Exploring a minibinder's interface with a YpoC-like protein

The starting design was an 85-residue helical minibinder that laid its third helix across a YpoC-like domain-containing protein from Cytobacillus firmus. All the structures and binding effects described here were computed, and none was measured.

The target sequence, which may be one domain of the protein: MAVNQESLFAYQPLPPFLYEAAFYAGIPAVRPWENNANYIPVLFDEWAGQKNLLGMHFTNRDRKAALDPMKVSLGLFLQMLYWTNGKPVNLLSDSGELSIKPVNSKERLDFIFARPAFYHSYIQLSELIAEMEKQYMRMLALEKMKKKR

The starting binder: MKFDPSFFEELDAFLDEVLKNSADNKELRKMAKELRKISKKLKKLIKKAEKNPSKKLKKEVDKLKLIVIFMYQQLKFLAIISKSQ

Modelled complex:
């Protein structure tokens, strides 16, 4: 079968790490982790939508419907985490080596990976993302102060 | 990233592990089998392009590299989640 760009994008993975794929394949493309101020706010906006959807599913006690939004949201968090540190997402790396991260993020992520459709996992992920946003905003403020000097 | 013999050996080992650990997950098994098929196609195309370099072959190799890496990343992510369930 001949493969073209349209066929590649018709594949619907959760989450989409397309920027990382181009980078690791050695293909020139945008690198959001090198210009994260233009990309990370989009990730937080997408999370807001997923949070609303998840809130509804868990209110209805529908764990099956929550599974895919939880997978999408985990991908959003990983991108927030790694891109804030100036790095592409790398699922084989030890996220514990990242300098800008929520407290105990590796253990908390492992808990969520173990039971992604559980309400408590949704709460933990919500807390991780809120903590990640605070750390990201702190990093931006410090960079802004450096530029004014 | 280099697409050398060690890359393909590591990918094949990962795919074997996914197939061993995902007996009850038809979707994950389907992805692993498809990735192995495309990975073999990429390996052959790289050798062909090394013997007879051309602009057309380079573009085809780059397409397959992107697909293989993208599917590899997706399979890693889904395998981590599936193992824990």
């Amino acid at each position: 079968m001949a493969v073209n760009q349209e066929s590649l994008f018709a594949y619907q993975p959760l989450p989409p790490f397309l920027y990382e794929a181009a980078f690791y394949a050695g293909i020139p493309a945008v690198r959001p982790w090198e210009n994260n101020a233009n990309y990370i706010p989009v990730l937080f906006d997408e999370w807001a939508g997923q949070k609303n959807l998840l809130g509804m599913h868990f209110t209805n006690r529908d764990r099956k419907a929550a599974l895919d939004p939880m997978k999408v949201s985990l991908g959003l968090f990983l991108q927030m985490l790694y891109w804030t540190n100036g790095k592409p997402v790398n699922l084989l790396s030890d996220s514990g080596e990242l300098s800008i991260k929520p407290v105990n993020s590796k253990e908390r992520l492992d808990f969520i990976f173990a039971r992604p459709a559980f309400y408590h996992s949704y709460i933990q992920l919500s807390e991780l993302i809120a903590e990640m946003e605070k750390q990201y905003m702190r990093m931006l403020a410090l960079e802004k102060m450096k530029k004014k000097r | 990233m280099k697409f050398d013999p060690s890359f393909f050996e590591e990918l094949d080992a990962f795919l074997d592990e996914v197939l061993k650990n995902s007996a009850d997950n038809k979707e994950l098994r389907k992805m692993a089998k498809e990735l192995r098929k495309i990975s073999k196609k990429l390996k052959k195309l790289i050798k062909k392009a090394e013997k007879n370099p051309s602009k057309k072959l380079k573009k085809e190799v780059d397409k397959l590299k992107l697909i293989v890496i993208f599917m590899y990343q997706q399979l890693k992510f889904l395998a981590i989640i599936s193992k824990s369930q």

Early in that helix, binder Leu66, Ile69 and Phe70 gathered around target Ala21. Farther along, binder Phe77 sat among target Phe17, Leu74, Leu78 and Leu91, and binder Ile80 and Ile81 met target Phe113. Each candidate was made from the best design so far, called the working design, and compared with it.

The first candidate, D62I/K65M, had a strongly negative predicted effect. Binder Asp62 had rested against target Ile27, and binder Lys65 had grazed target Ala25. With both charges replaced by hydrophobic side chains, the binder could not be placed reliably. This edge may suit polar residues, but the two mutations were not tested separately.

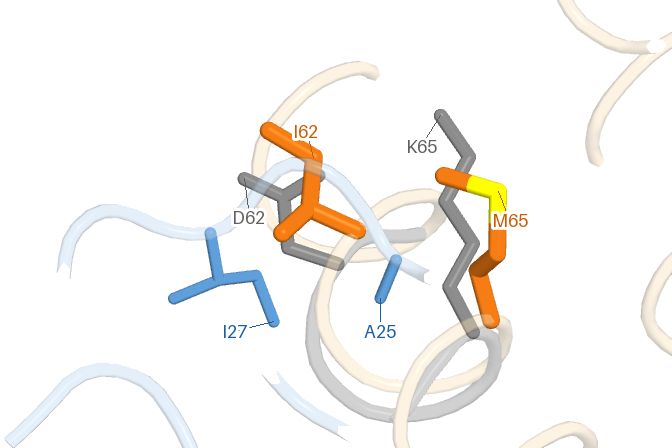
D62I/K65M near target Ala25 and Ile27, with old side chains in gray, new ones in orange and target residues in blue. The close-ups each come from a single predicted structure, whose polar contacts are dashed; the text goes by what most predictions agree on, which may be fewer bonds.

For L64A, the predicted effect was positive. Neither leucine nor alanine at this third-helix position kept a steady contact with the target, so the benefit was probably indirect. Elsewhere, binder Gln73 left target Glu20 and Ala21 and formed hydrogen bonds to the backbone of target Val89 and Leu91, while binder Ile69 lost target Ala25. The smaller side chain may have let the helix settle differently. This became the working design.

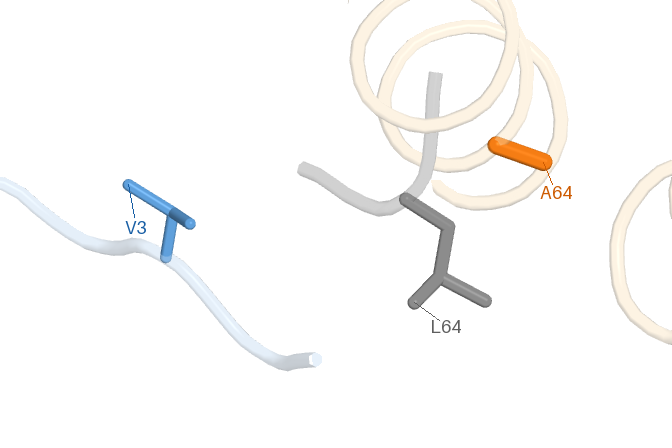
L64A, shown with target Val3.

K76F was strongly negative in its predicted effect. Binder Lys76 had lain against target Leu91, and with phenylalanine there was no dependable model of the complex. Lysine can offer its flexible carbon chain to a hydrophobic neighbor while keeping its charge in water, an arrangement that a rigid ring may have been unable to replace.

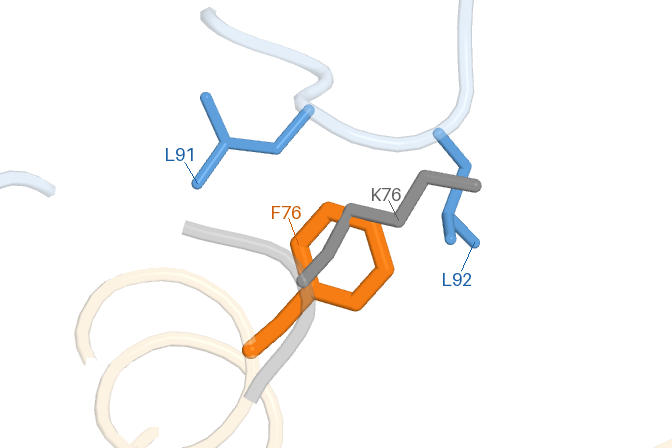
K76F beside target Leu91 and Leu92.

Pairing mutations in L66M/I81D produced a large negative predicted effect. The binder shifted, and its residue 66 traded target Ala21, Ala22 and Ile27 for Phe23 and Tyr24. Binder Ile81 had touched target Lys71, Leu74, Phe113 and Pro116, whereas the aspartate met target Leu67. Placing a charge in that largely nonpolar patch is a plausible cause, though the methionine may have contributed.

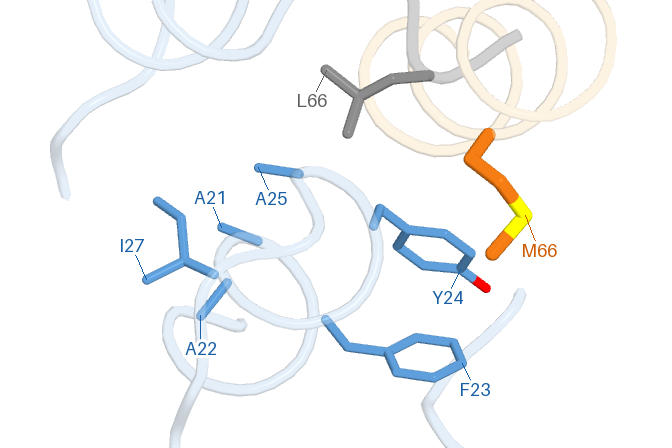
L66M with target Ala21, Ala22, Phe23, Tyr24, Ala25 and Ile27.

The predicted effect of F77Y was strongly negative. Binder Phe77 had occupied a pocket lined by target Phe17, Leu74, Gly75, Leu78 and Leu91, and the tyrosine version found no convincing placement. Tyrosine adds only a hydroxyl, but that group needs room and is costly to pull out of water, which may make it a poorer match for this pocket.

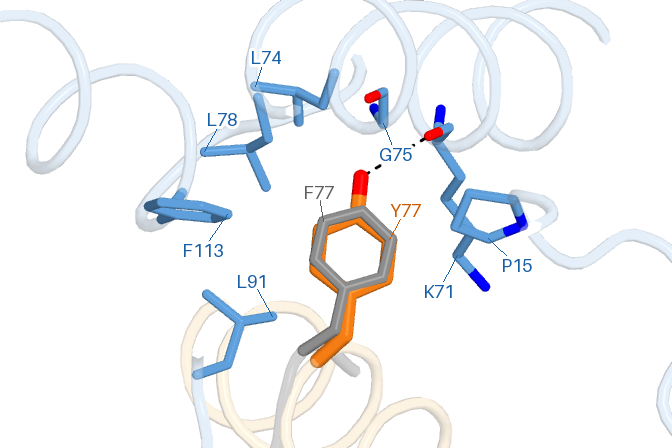
F77Y among target Leu74, Gly75, Leu78, Leu91 and Phe113.

F77Q, at the same position, had a strongly negative predicted effect. Glutamine replaced the ring with a polar amide, and again the binder's position was too uncertain to read new contacts. Taken together, the two substitutions suggested that the pocket preferred a large, wholly nonpolar side chain. The working design still carried only L64A.

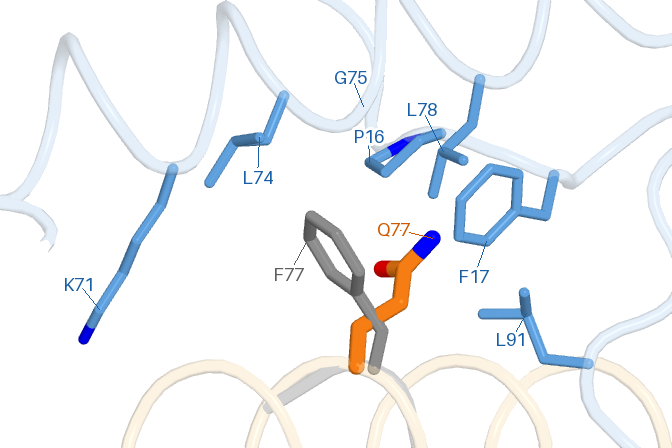
F77Q laid onto the earlier design's pose, with target Phe17, Leu74, Gly75, Leu78 and Leu91.

With L66F, the predicted effect was positive. Binder Phe66 touched the same target residues as the leucine had: Ala21, Ala22 and Ile27. The list of partners therefore did not explain the gain, although a broad ring might cover the shallow surface made by two alanines more fully. L66F joined L64A in the working design.

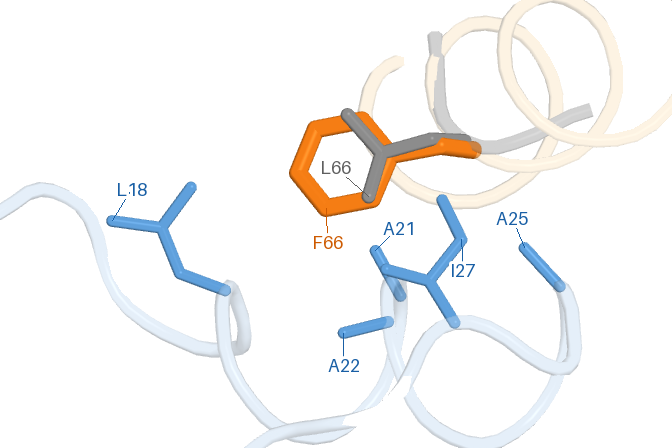
L66F near target Leu18, Ala21, Ala22, Ala25 and Ile27.

K83R was neutral in the predictions. This position near the end of the binder's third helix made no lasting target contact with either side chain, and the swap preserved the positive charge. The lysine stayed.

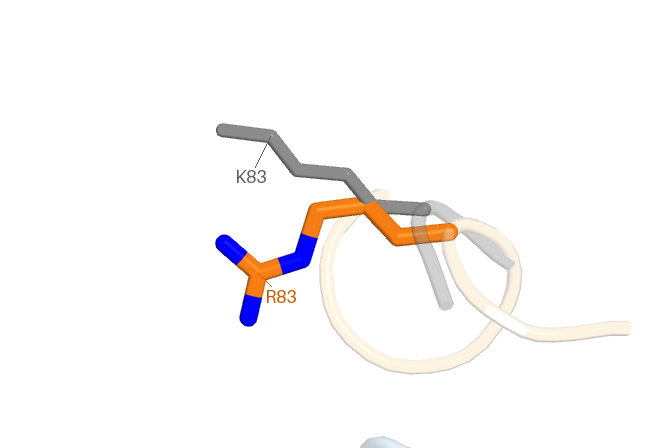
K83R, with no target residue close enough to be drawn.

The double mutation F70H/I80L had a positive predicted effect. Binder Phe70 had leaned on target Pro15, Leu18 and Ala21. Histidine kept the latter two, added target Tyr11, Pro13 and Leu14, and formed hydrogen bonds to Tyr11 and to the backbone of target Leu14 and Pro16. Its ring can both pack and hydrogen bond, a useful combination beside a loop with exposed backbone groups. Binder residue 80 touched target Phe113 before and after. The contacts made histidine the likelier contributor, but neither mutation was tried alone. Both were carried into the working design.

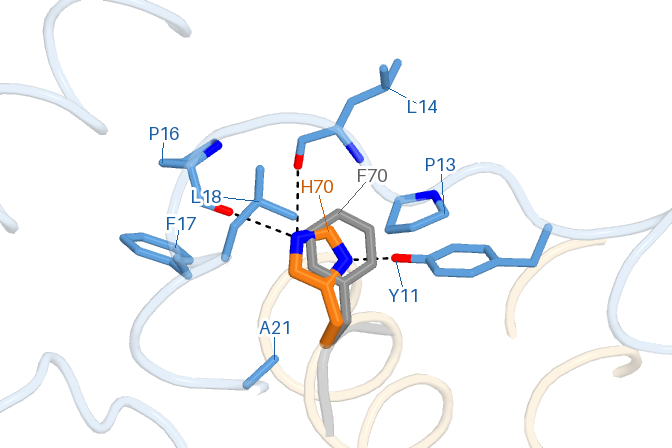
F70H with the old binder laid onto the new pose, showing target Tyr11, Pro13, Leu14, Pro16, Leu18 and Ala21.

F77Y/L78N gave a negative predicted effect. In this setting binder Tyr77 was placed in the pocket, where it hydrogen bonded to the backbone of target Lys71 and Gly75 and reached Pro16 and Phe113, but lost its packing against target Gly75 and Leu78. The binder's own Leu78 had only brushed target Lys71, and asparagine made a hydrogen bond to it. The new bonds may not have repaid the cost of burying polar groups, though the loss could not be assigned to either mutation. Neither was kept.

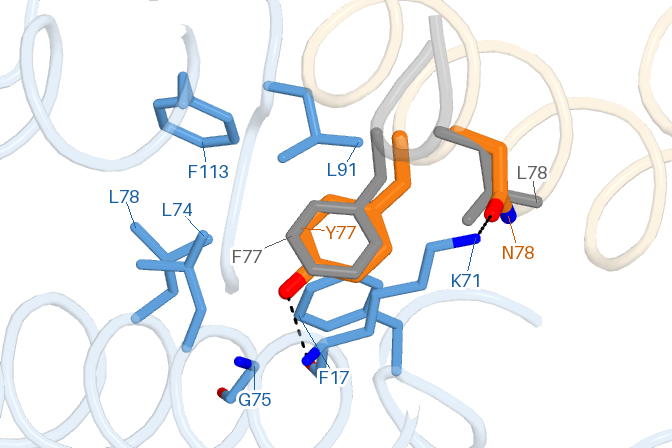
F77Y/L78N with target Phe17, Lys71, Leu74, Gly75, Leu78 and Leu91.

The predicted effect of F66Y was neutral. Binder Phe66 by now touched target Pro13 as well as Ala21, Ala22 and Ile27, and tyrosine kept all of them. This site apparently had room for a hydroxyl but gained nothing from it, so phenylalanine remained.

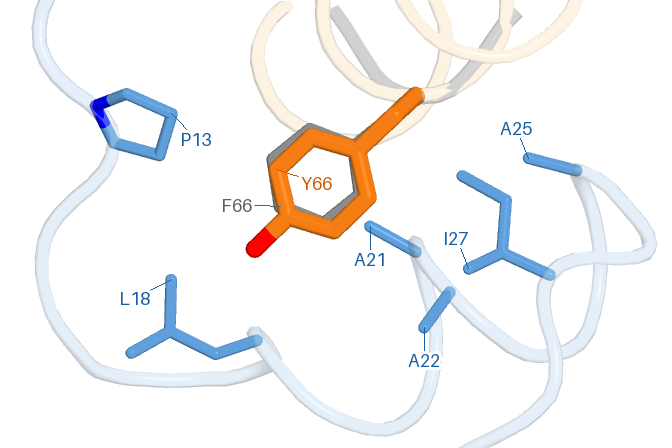
F66Y beside target Pro13, Ala21, Ala22 and Ile27.

F66N moved the prediction in the negative direction. Asparagine still reached target Ala21 and Ile27 and made a hydrogen bond to the backbone of Ala22, but it gave up packing against target Pro13 and Ala22. With the leucine and tyrosine results, this suggested that broad coverage by a ring mattered more here than an added polar bond. The working design kept Phe66.

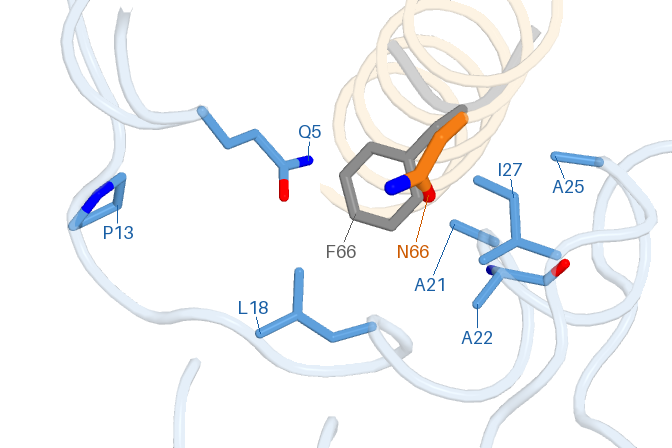
F66N near target Pro13, Ala21, Ala22 and Ile27.

For Q74M/I81V, the predicted effect was about neutral. Binder Gln74 had hydrogen bonded to the backbone of target Pro16, while methionine instead lay against target Pro16 and Phe17. Binder Val81 kept target Lys71 and Phe113 but no longer reached Leu74 or Pro116, and binder His70 picked up target Phe17. Either both mutations were mild or their effects offset each other. The pair was not adopted.

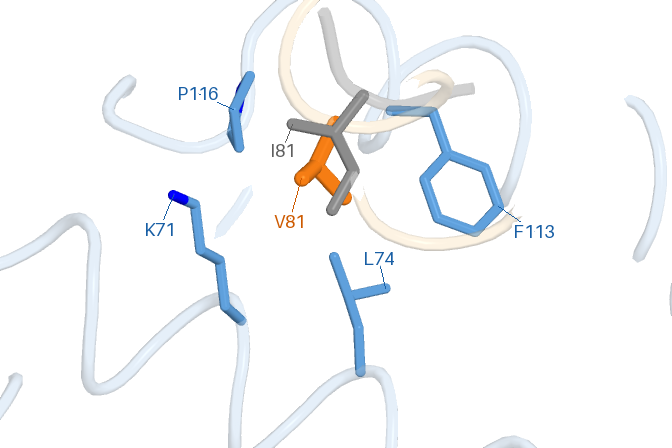
I81V with target Lys71, Leu74, Phe113 and Pro116.

K59L left the prediction essentially unchanged. Binder residue 59 had no stable contact with the target as either lysine or leucine, so the added hydrophobic surface apparently had nothing there to engage. The working design stayed as it was.

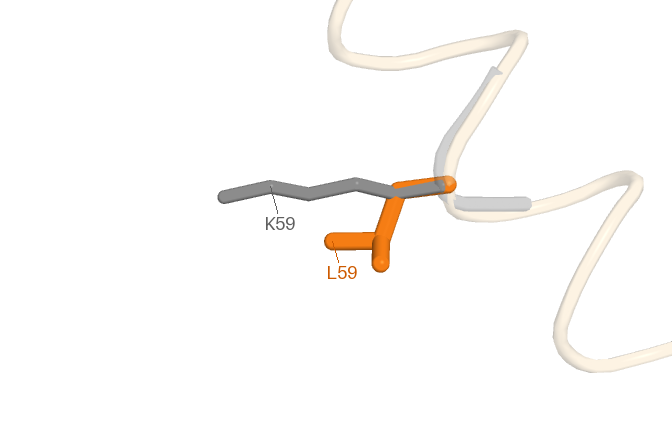
K59L, with no target residue near enough to appear.

Q74L had a neutral predicted effect. Leucine gave up the binder's hydrogen bond to the target Pro16 backbone and rested against target Phe9 and Pro16, while binder His70 again gained target Phe17. Nonpolar packing seemed a roughly even trade for the bond, in keeping with the earlier methionine candidate. Glutamine was retained.

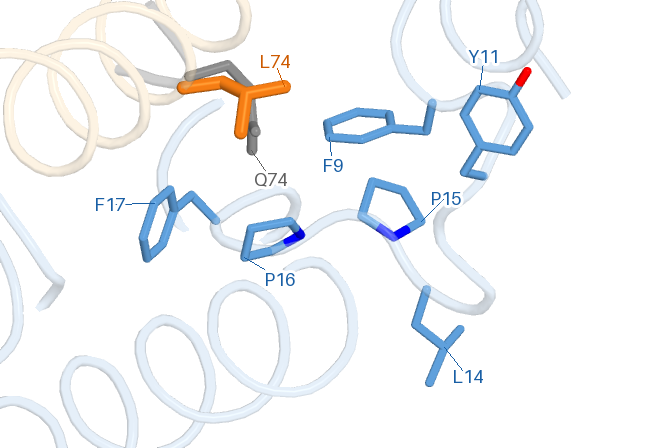
Q74L near target Phe9, Tyr11, Pro16 and Phe17.

I69E brought a large negative predicted effect. Binder Ile69 had sat against target Ala21 and Tyr24, whereas glutamate only skimmed target Leu92 in a shifted complex. Binder Met1, Lys65 and Phe66 also lost their respective contacts with target Tyr24, Ala25 and Ile27. A carboxylate was probably too costly to bury against this uncharged surface, and the isoleucine stayed.

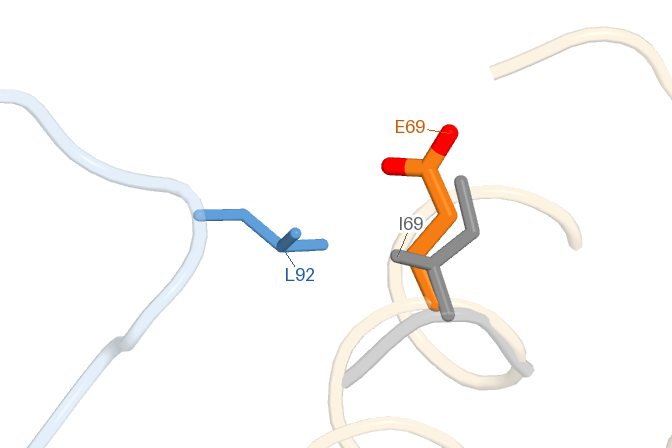
I69E and target Leu92, with the old binder laid onto the new pose.

With A64E, the predicted effect was neutral. Like leucine and alanine before it, glutamate at binder position 64 made no persistent target contact. Its tolerance suggested that the earlier gain came from removing leucine more than from any special need for a tiny side chain. Alanine remained in the working design.

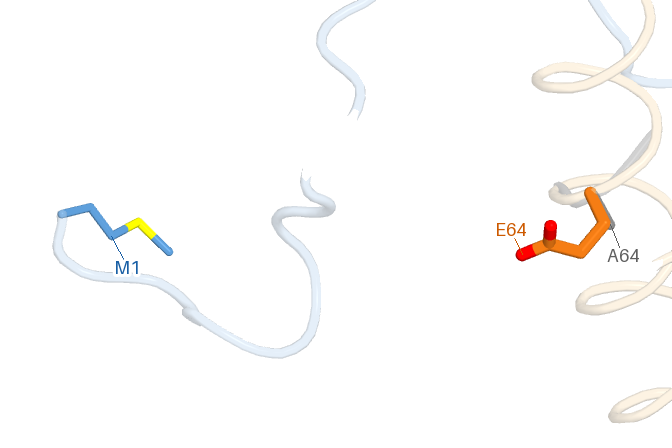
A64E, shown with target Met1.

K41F, on the binder's second helix, made no appreciable difference to the prediction. Lysine had no regular partner on the target, while phenylalanine reached target Gln5 and Leu8. These extra contacts outside the main site brought no evident benefit, and the mutation was set aside.

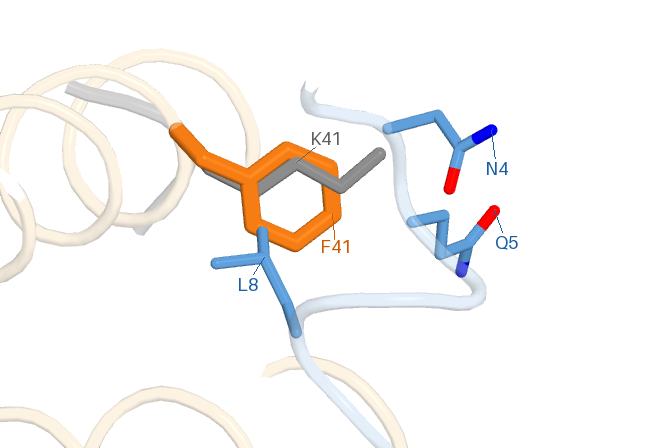
K41F beside target Asn4, Gln5 and Leu8.

The predicted effect of A64S/Q73R was strongly negative. Binder Gln73 had hydrogen bonded to the backbone of target Val89 and Leu91 and touched Leu92, and the mutated binder had no trustworthy placement. A glutamine amide can both donate and accept hydrogen bonds, whereas arginine's longer, charged side chain only donates. Since binder position 64 lay off the interface and had tolerated glutamate, arginine was the likelier cause, though this pair could not prove it.

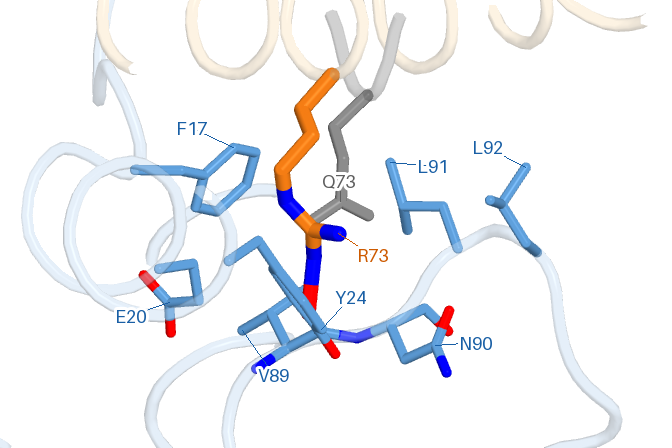
Q73R with target Phe17, Glu20, Tyr24, Val89, Leu91 and Leu92.

The best design overall was L64A/L66F/F70H/I80L. Its predicted effect relative to the start was strongly positive, and its interface was modelled with confidence.

The final binder: MKFDPSFFEELDAFLDEVLKNSADNKELRKMAKELRKISKKLKKLIKKAEKNPSKKLKKEVDKAKFIVIHMYQQLKFLALISKSQ

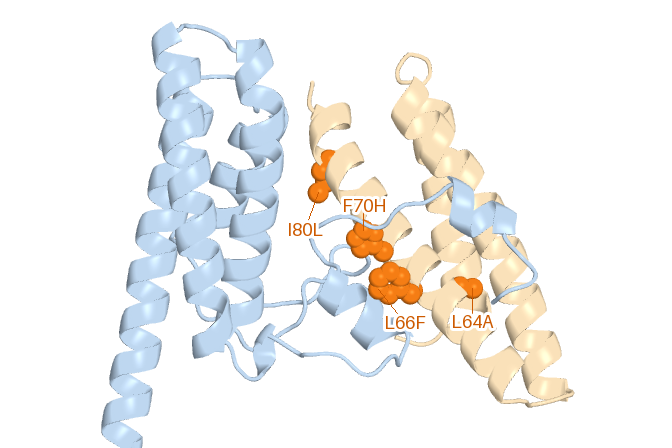
The whole final complex, with the target in pale blue, the binder in pale orange and the side chains of L64A/L66F/F70H/I80L as orange spheres.

For this target, the predictions favored a helix with a mostly hydrophobic face and a few well-placed polar groups. On the binder, that meant an aromatic ring at 66, phenylalanine or tyrosine, over target Ala21, Ala22 and Ile27; isoleucine at 69 against target Ala21 and Tyr24; phenylalanine at 77 in the leucine-rich pocket; and aliphatic side chains at 80 and 81 beside target Phe113. The favored polar residues met the backbone of target loops: binder His70, which arrived together with Leu80, at target Leu14 and Pro16, and binder Gln73 at target Val89 and Leu91. Binder position 64 did better without its leucine, while 41, 59, 74 and 83 accepted the substitutions tried without gaining from them.

The predictions disfavored a negative charge at binder position 69, phenylalanine in place of Lys76, added polarity at 77 and a small amide at 66. On the less certain evidence of paired mutations, they also argued against aspartate at 81, arginine at 73 and hydrophobic replacements for Asp62 and Lys65 together. New hydrogen bonds accompanied predicted gains where they reached the target's loops, but did not appear to make up for nonpolar packing lost at binder positions 66 and 77.